# A nanobody against a YecA family protein

The target is a YecA family protein from Pseudomonadota, or possibly one domain of it. The site combines helices and loops rich in acidic residues with strands that offer backbone hydrogen bonds and hydrophobic side chains.

Target sequence: MDLSKPLSDDEFDELDQFLISDATPEECMDISMLDGFLTALVVGPNMLMPSHWLPAIYGETEADPMAWESAEQAQHILGLILRHMNDIAWRLRESPDDYEPVTYEHEHEEKAVTIIDEWCVGFMKGVQIDAKAWAPLFESDDEKAFLLPIILYGTEGGWKELDSKPELADKHEQFAESLAGCVLEIQEYWLPQRKTAMTLRREEPKIGRNEQCPCGSGKKFKKCCGDLTKLH

Starting nanobody: DVQLVESGGGLVQAGGSLRLSCAASGFLSKIRVLYWGRQAPGKGREWVSFISDYSGLTAYASSVKGRFTISRDNAKNTLYLQMNNLKPEDTALYYCAKIKYTRSDGDNSWGQGTQVTVSS

Every structure and outcome here is a computed prediction, with no binding measurements behind it. Residues are numbered sequentially along each chain, not by an antibody scheme. Mutations are always in the binder, and each candidate is built from and compared with the current lead, the best design so far.

## CDR1 at the target's strands

Problem: Binder Val33 rests against target Tyr104 and Ile115. What does V33P do?

Solution: Predicted affinity increases greatly, and this candidate becomes the current lead. Pro33 keeps both partners, while binder Tyr54 gains contact with target Asp117 and Glu118. Proline's restricted backbone may hold the loop in a favorable shape.

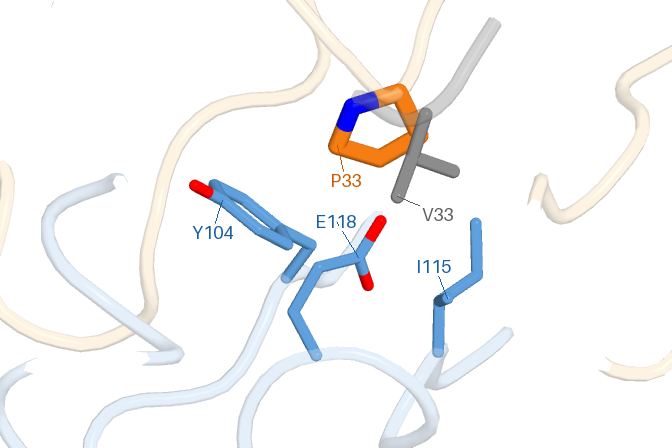
V33P beside target Tyr104, Ile115 and Glu118, with the old side chain gray, the new one orange and target residues blue. Only one of the repeated predictions is pictured each time, with dashes for its possible hydrogen bonds; the text goes by what most predictions agree on, which may be fewer bonds.

## CDR2 and CDR3 across the helices and strands

Problem: Binder Tyr54 lies against target Met33, Asp117, Glu118, Val121 and Trp159. How does Y54R fare?

Solution: Predicted affinity decreases, so tyrosine stays. Arg54 touches only target Glu27. An acidic neighbor apparently cannot compensate for leaving the hydrophobic patch.

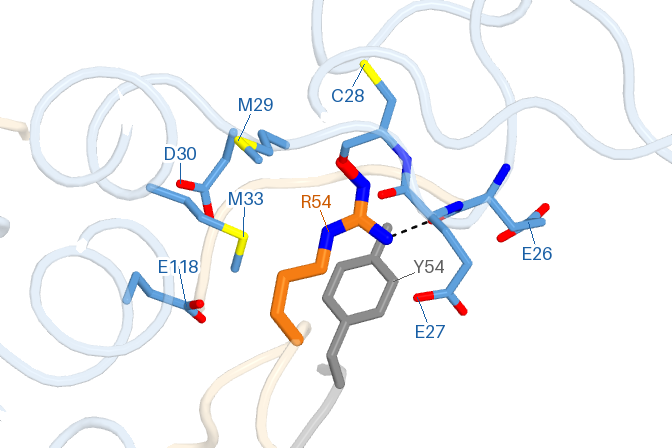
Y54R near target Glu27, Met33 and Glu118, with the old binder overlaid on the new pose.

Problem: Binder Phe50 covers target Val113 and Ile115. What follows from F50S?

Solution: Predicted affinity is essentially unchanged, and the current lead stands. Ser50 only grazes those residues, suggesting that the ring's packing adds little.

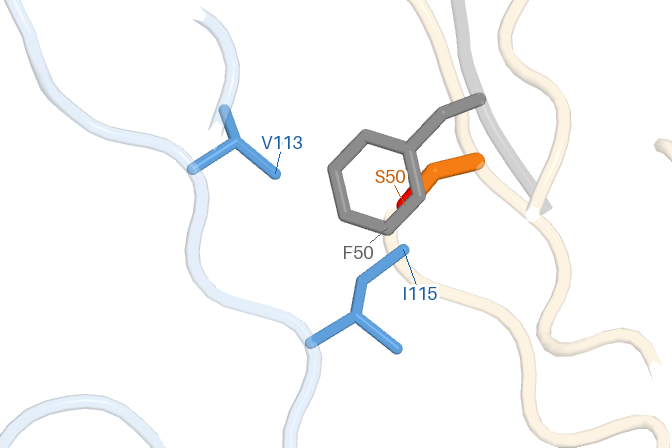
F50S beside target Val113 and Ile115.

Problem: Binder Tyr54 sits on its hydrophobic patch, while Thr102 hydrogen-bonds to the backbone of target Pro101 and Thr103 and touches Glu105. What happens with Y54A plus T102K?

Solution: The pair decreases predicted affinity and is dropped. Ala54 hardly reaches the patch. Lys102 keeps the backbone pairing with target Thr103 and adds a salt bridge to Glu100. The missing ring is the likelier cause, though neither mutation is isolated.

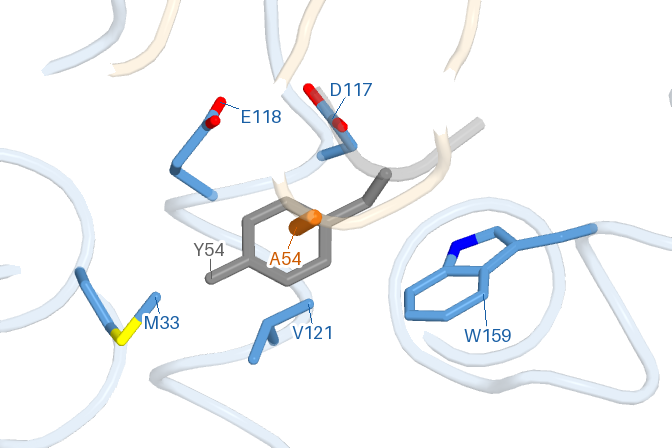
Y54A among target Met33, Val121 and Trp159.

Problem: Binder Ser52 hydrogen-bonds to target Asp117. What is the effect of S52I?

Solution: A large decrease in predicted affinity leaves serine in place. Ile52 contacts target Ile115 and Asp117 without the hydrogen bond, and binder Tyr54 also loses its hold on that aspartate. A bulkier, nonpolar group probably suits the carboxylate poorly.

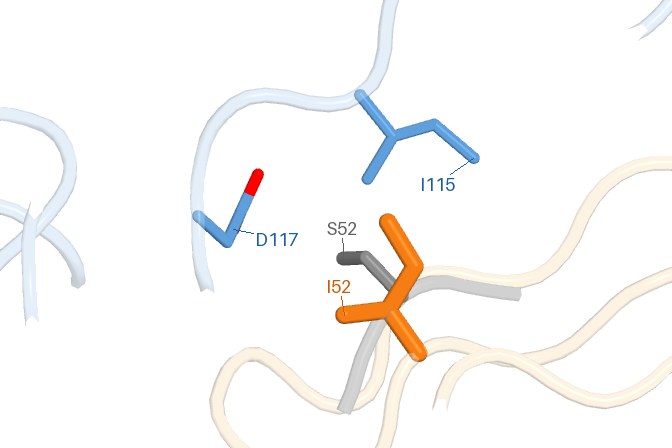
S52I beside target Ile115 and Asp117.

Problem: Binder Tyr54 occupies the patch around target Trp159, and binder Leu57 touches target His172. How do Y54F and L57W compare?

Solution: Predicted affinity holds about level, and neither is kept. Phe54 retains the packing, while Trp57 touches target Ile115 and His172 and hydrogen-bonds to Asp117. Unless the mutations offset each other, the ring at 54 seems to matter more than its hydroxyl.

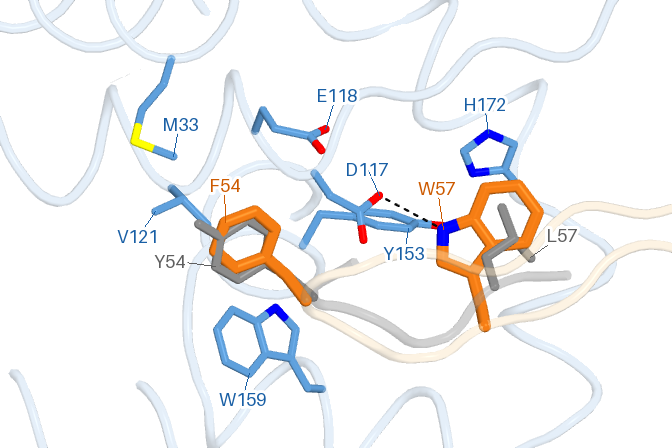
Y54F and L57W with target Met33, Asp117, Trp159 and His172.

Problem: Binder Ser52 bonds to target Asp117, whereas binder Asn108 has no lasting partner in the current lead. What do S52T and N108D bring?

Solution: Together they increase predicted affinity, and both enter the current lead. Thr52 preserves the hydrogen bond and adds packing against target Ile115 and Asp117; Asp108 merely brushes target His106. Adding a methyl while keeping the hydroxyl is a plausible benefit, but the credit cannot be divided.

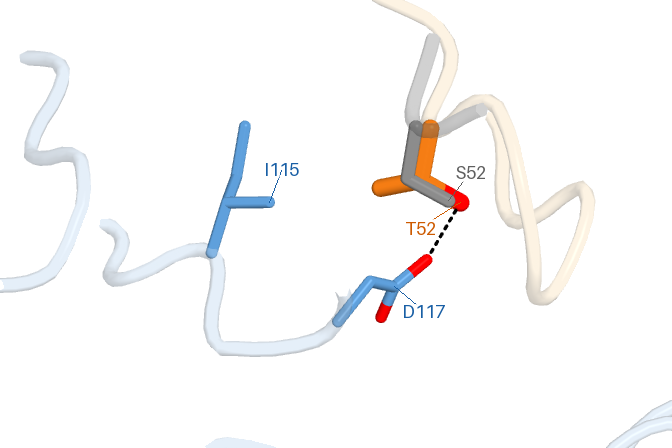
S52T next to target Ile115 and Asp117.

Problem: Binder Tyr54 still spans the patch from target Met33 to Trp159, and binder Gly106 makes no stable contact. What comes of Y54V with G106Q?

Solution: Predicted affinity decreases, and the candidate is set aside. Val54 keeps target Glu118, Val121 and Trp159 but loses Met33 and Asp117, while Gln106 skims target Asp13. Valine may be too short to cover the patch.

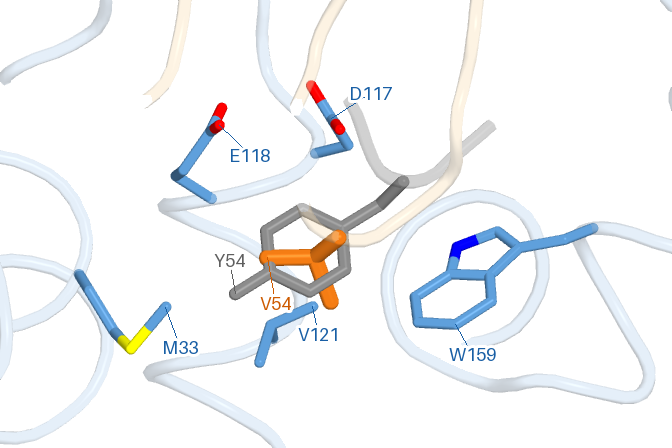
Y54V with target Met33, Asp117, Val121 and Trp159.

Problem: Binder Gly106 has no regular target partner. What does G106Q do alone?

Solution: There is no appreciable change in predicted affinity, so glycine remains. Gln106 again scarcely meets target Asp13. This points to Y54V as the source of the previous loss.

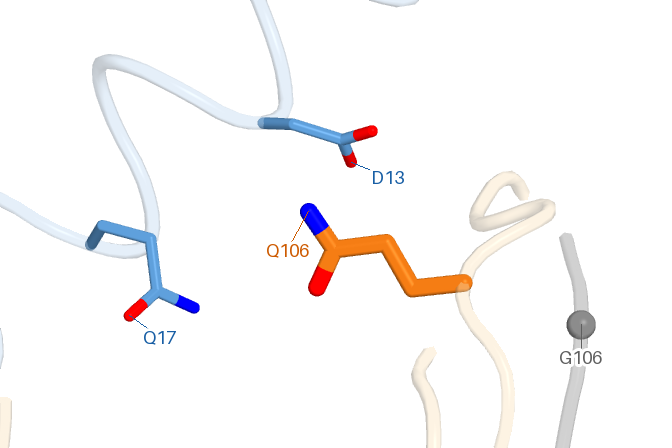
G106Q near target Asp13 and Gln17, with the old binder overlaid on the new pose.

Problem: Binder Pro33 now touches target Tyr104, Ile115 and Glu118, and binder Tyr54 holds its usual patch. How does P33V with Y54A perform?

Solution: Predicted affinity decreases sharply, and both are discarded. Val33 loses target Glu118. Ala54 bonds to that glutamate through its backbone but packs only against target Trp159. Earlier candidates suggest that both mutations contribute.

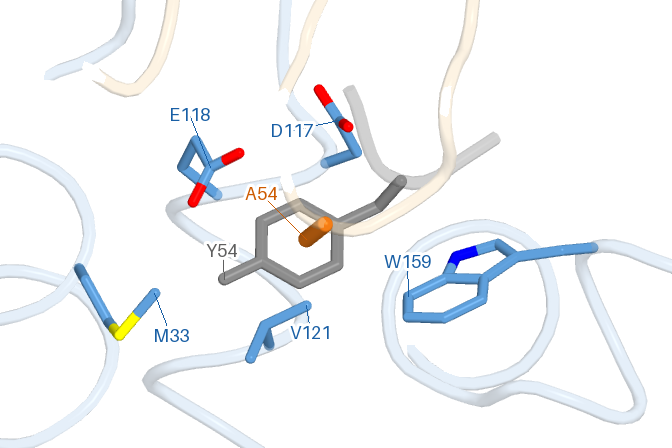
Y54A with target Glu118, Val121 and Trp159.

Problem: Binder Leu57 now only grazes target Tyr153, Ala169 and His172, while binder Thr102 bonds to the backbone of target Pro101 and Thr103. What results from L57R plus T102K?

Solution: Predicted affinity increases, making this the current lead. Arg57 forms a salt bridge with target Asp117 and leans on Tyr153, although binder Thr52 loses its hydrogen bond to that aspartate. Lys102 bridges to target Glu100 and keeps the backbone pairing with Thr103. Matching the acidic surface probably helps, though neither mutation is tested alone.

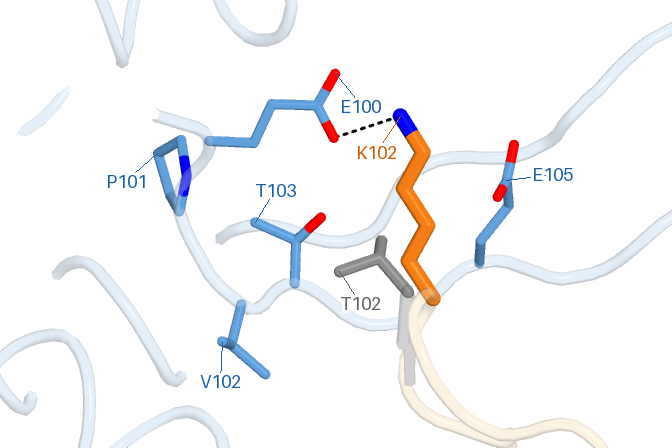
T102K alongside target Glu100, Thr103 and Glu105.

Problem: Binder Phe50 contacts target Val113 and Ile115, and binder Thr52 sits against target Asp117. What do F50V and T52K do?

Solution: They decrease predicted affinity steeply and are not retained. Val50 makes only faint contacts. Lys52 gains a salt bridge to target Asp117, but binder Pro33, Tyr54 and Arg57 all give up contacts. Since serine is tolerated at 50, crowding by lysine is the likelier explanation.

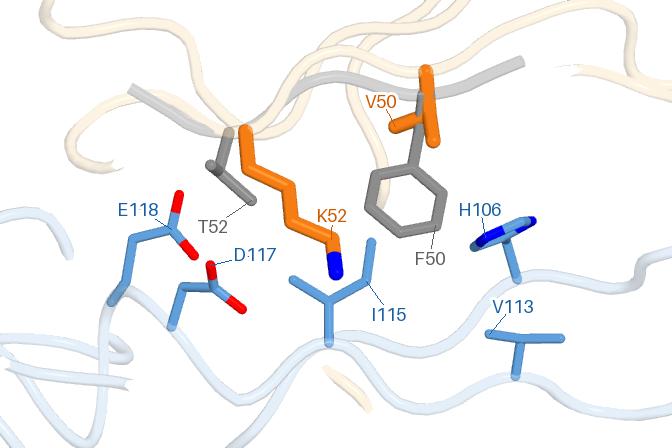
T52K and F50V near target His106, Val113, Ile115 and Asp117.

Problem: Binder Tyr54 now hydrogen-bonds to target Glu27 and lies on Met33, Val121 and Trp159. Where does Y54G lead?

Solution: The decrease in predicted affinity is large, so tyrosine is kept. Gly54 is left with glancing contact to target Glu118 and Trp159. Lost aromatic packing probably explains this, perhaps along with a more flexible loop.

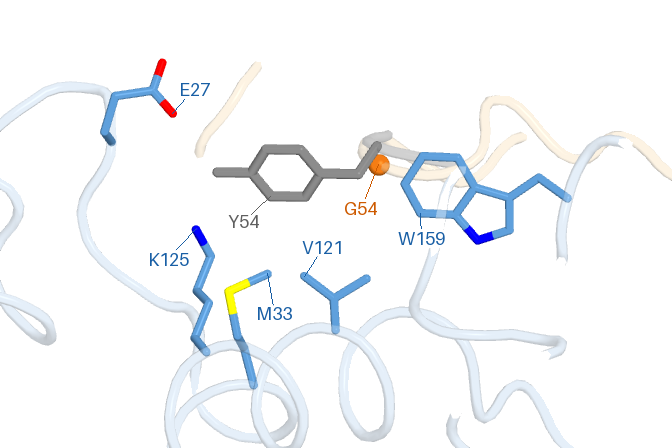
Y54G with target Glu27, Met33, Val121 and Trp159.

## CDR1 at the acidic loop, with neighboring CDR2

Problem: Binder Ser29 hydrogen-bonds to target Glu26. How does S29L fare?

Solution: Predicted affinity decreases greatly, and the current lead is retained. Leu29 finds no stable partner, and binder Phe27 and Arg32 lose packing against target Glu26 and Asp30, respectively. The serine may help position CDR1 against this loop.

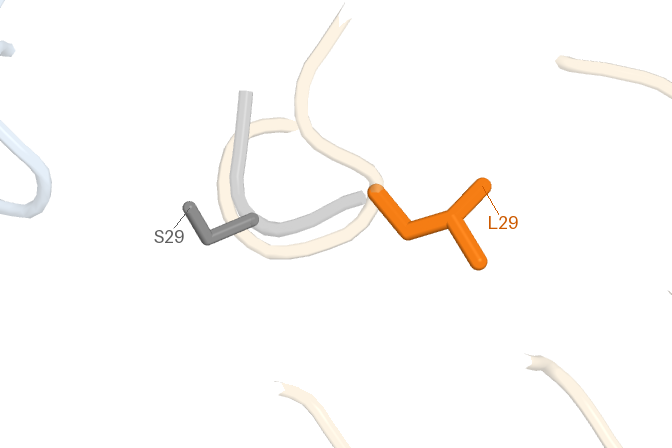
S29L with the old binder overlaid on the new pose and no target residue near enough to draw.

Problem: Binder Ser29 bonds to target Glu26, while binder Ser55 bonds to target Asp117 and touches Trp159. What happens with S29M and S55M?

Solution: This candidate shows a large decrease in predicted affinity and is dropped. Met29 makes no lasting contact, and Met55 keeps only target Trp159. Losing the hydroxyl bonds to carboxylates is a likely cause, though the share due to position 55 is unknown.

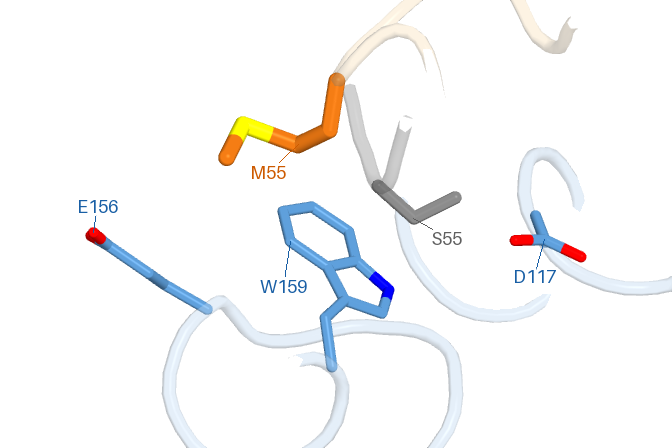
S55M near target Asp117, Glu156 and Trp159.

Problem: Binder Phe27 touches target Glu26. Binder Arg32 forms a salt bridge with target Asp30, bonds to the Cys28 backbone and contacts Met33 and Glu118. What follows from F27D plus R32W?

Solution: Predicted affinity decreases, so neither is adopted. Asp27 has no steady partner, and Trp32 only brushes target Asp30 and Tyr104. Adding negative charge and removing positive charge could each be unfavorable beside this acidic loop.

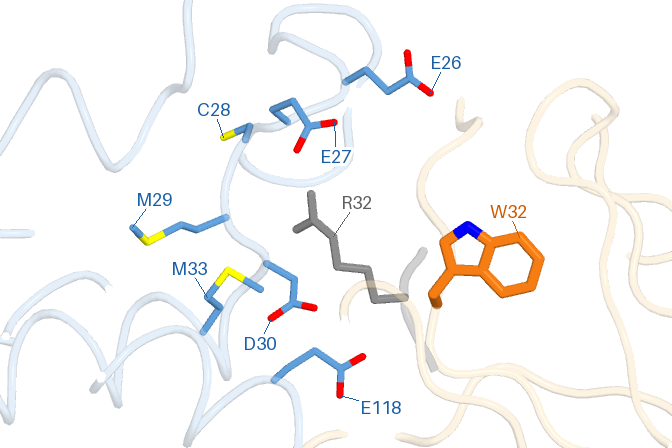
R32W with target Cys28, Asp30, Met33 and Glu118.

## The whole interface

The best design carries V33P, S52T, L57R, T102K and N108D. Its predicted affinity is far above that of the starting nanobody, and its interface is modelled with confidence.

Final sequence: DVQLVESGGGLVQAGGSLRLSCAASGFLSKIRPLYWGRQAPGKGREWVSFITDYSGRTAYASSVKGRFTISRDNAKNTLYLQMNNLKPEDTALYYCAKIKYKRSDGDDSWGQGTQVTVSS

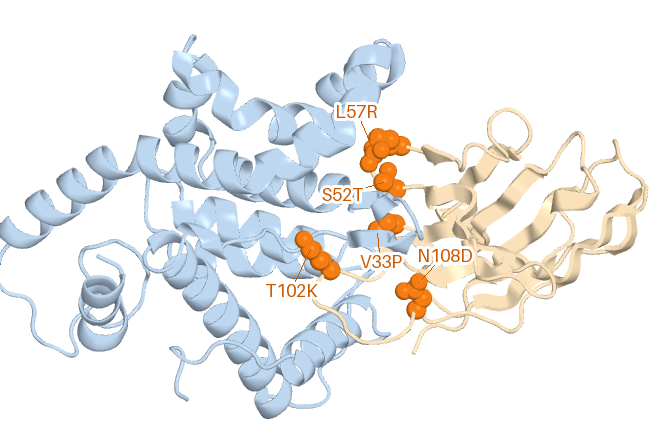
The final complex, with the target pale blue, the binder pale orange and side chains that differ from the start as orange spheres.

The predictions favor proline at binder position 33, against target Tyr104 and Ile115, and an aromatic ring at 54, over target Met33, Val121 and Trp159. They also favor small hydroxyl side chains near carboxylates: serine at 29 by target Glu26, threonine or serine at 52 by target Asp117 and, less certainly, serine at 55.

Positive side chains appear to suit binder positions 32, 57 and 102, facing target Asp30, Asp117 and Glu100, although that evidence comes from paired mutations. CDR3 also pairs its backbone with target Thr103 and Glu105, while binder positions 50 and 106 tolerate the single mutations tried. The predictions argue against removing the ring at 54, putting a large nonpolar residue at 29, or adding a bulky one at 52, even one that offers a salt bridge.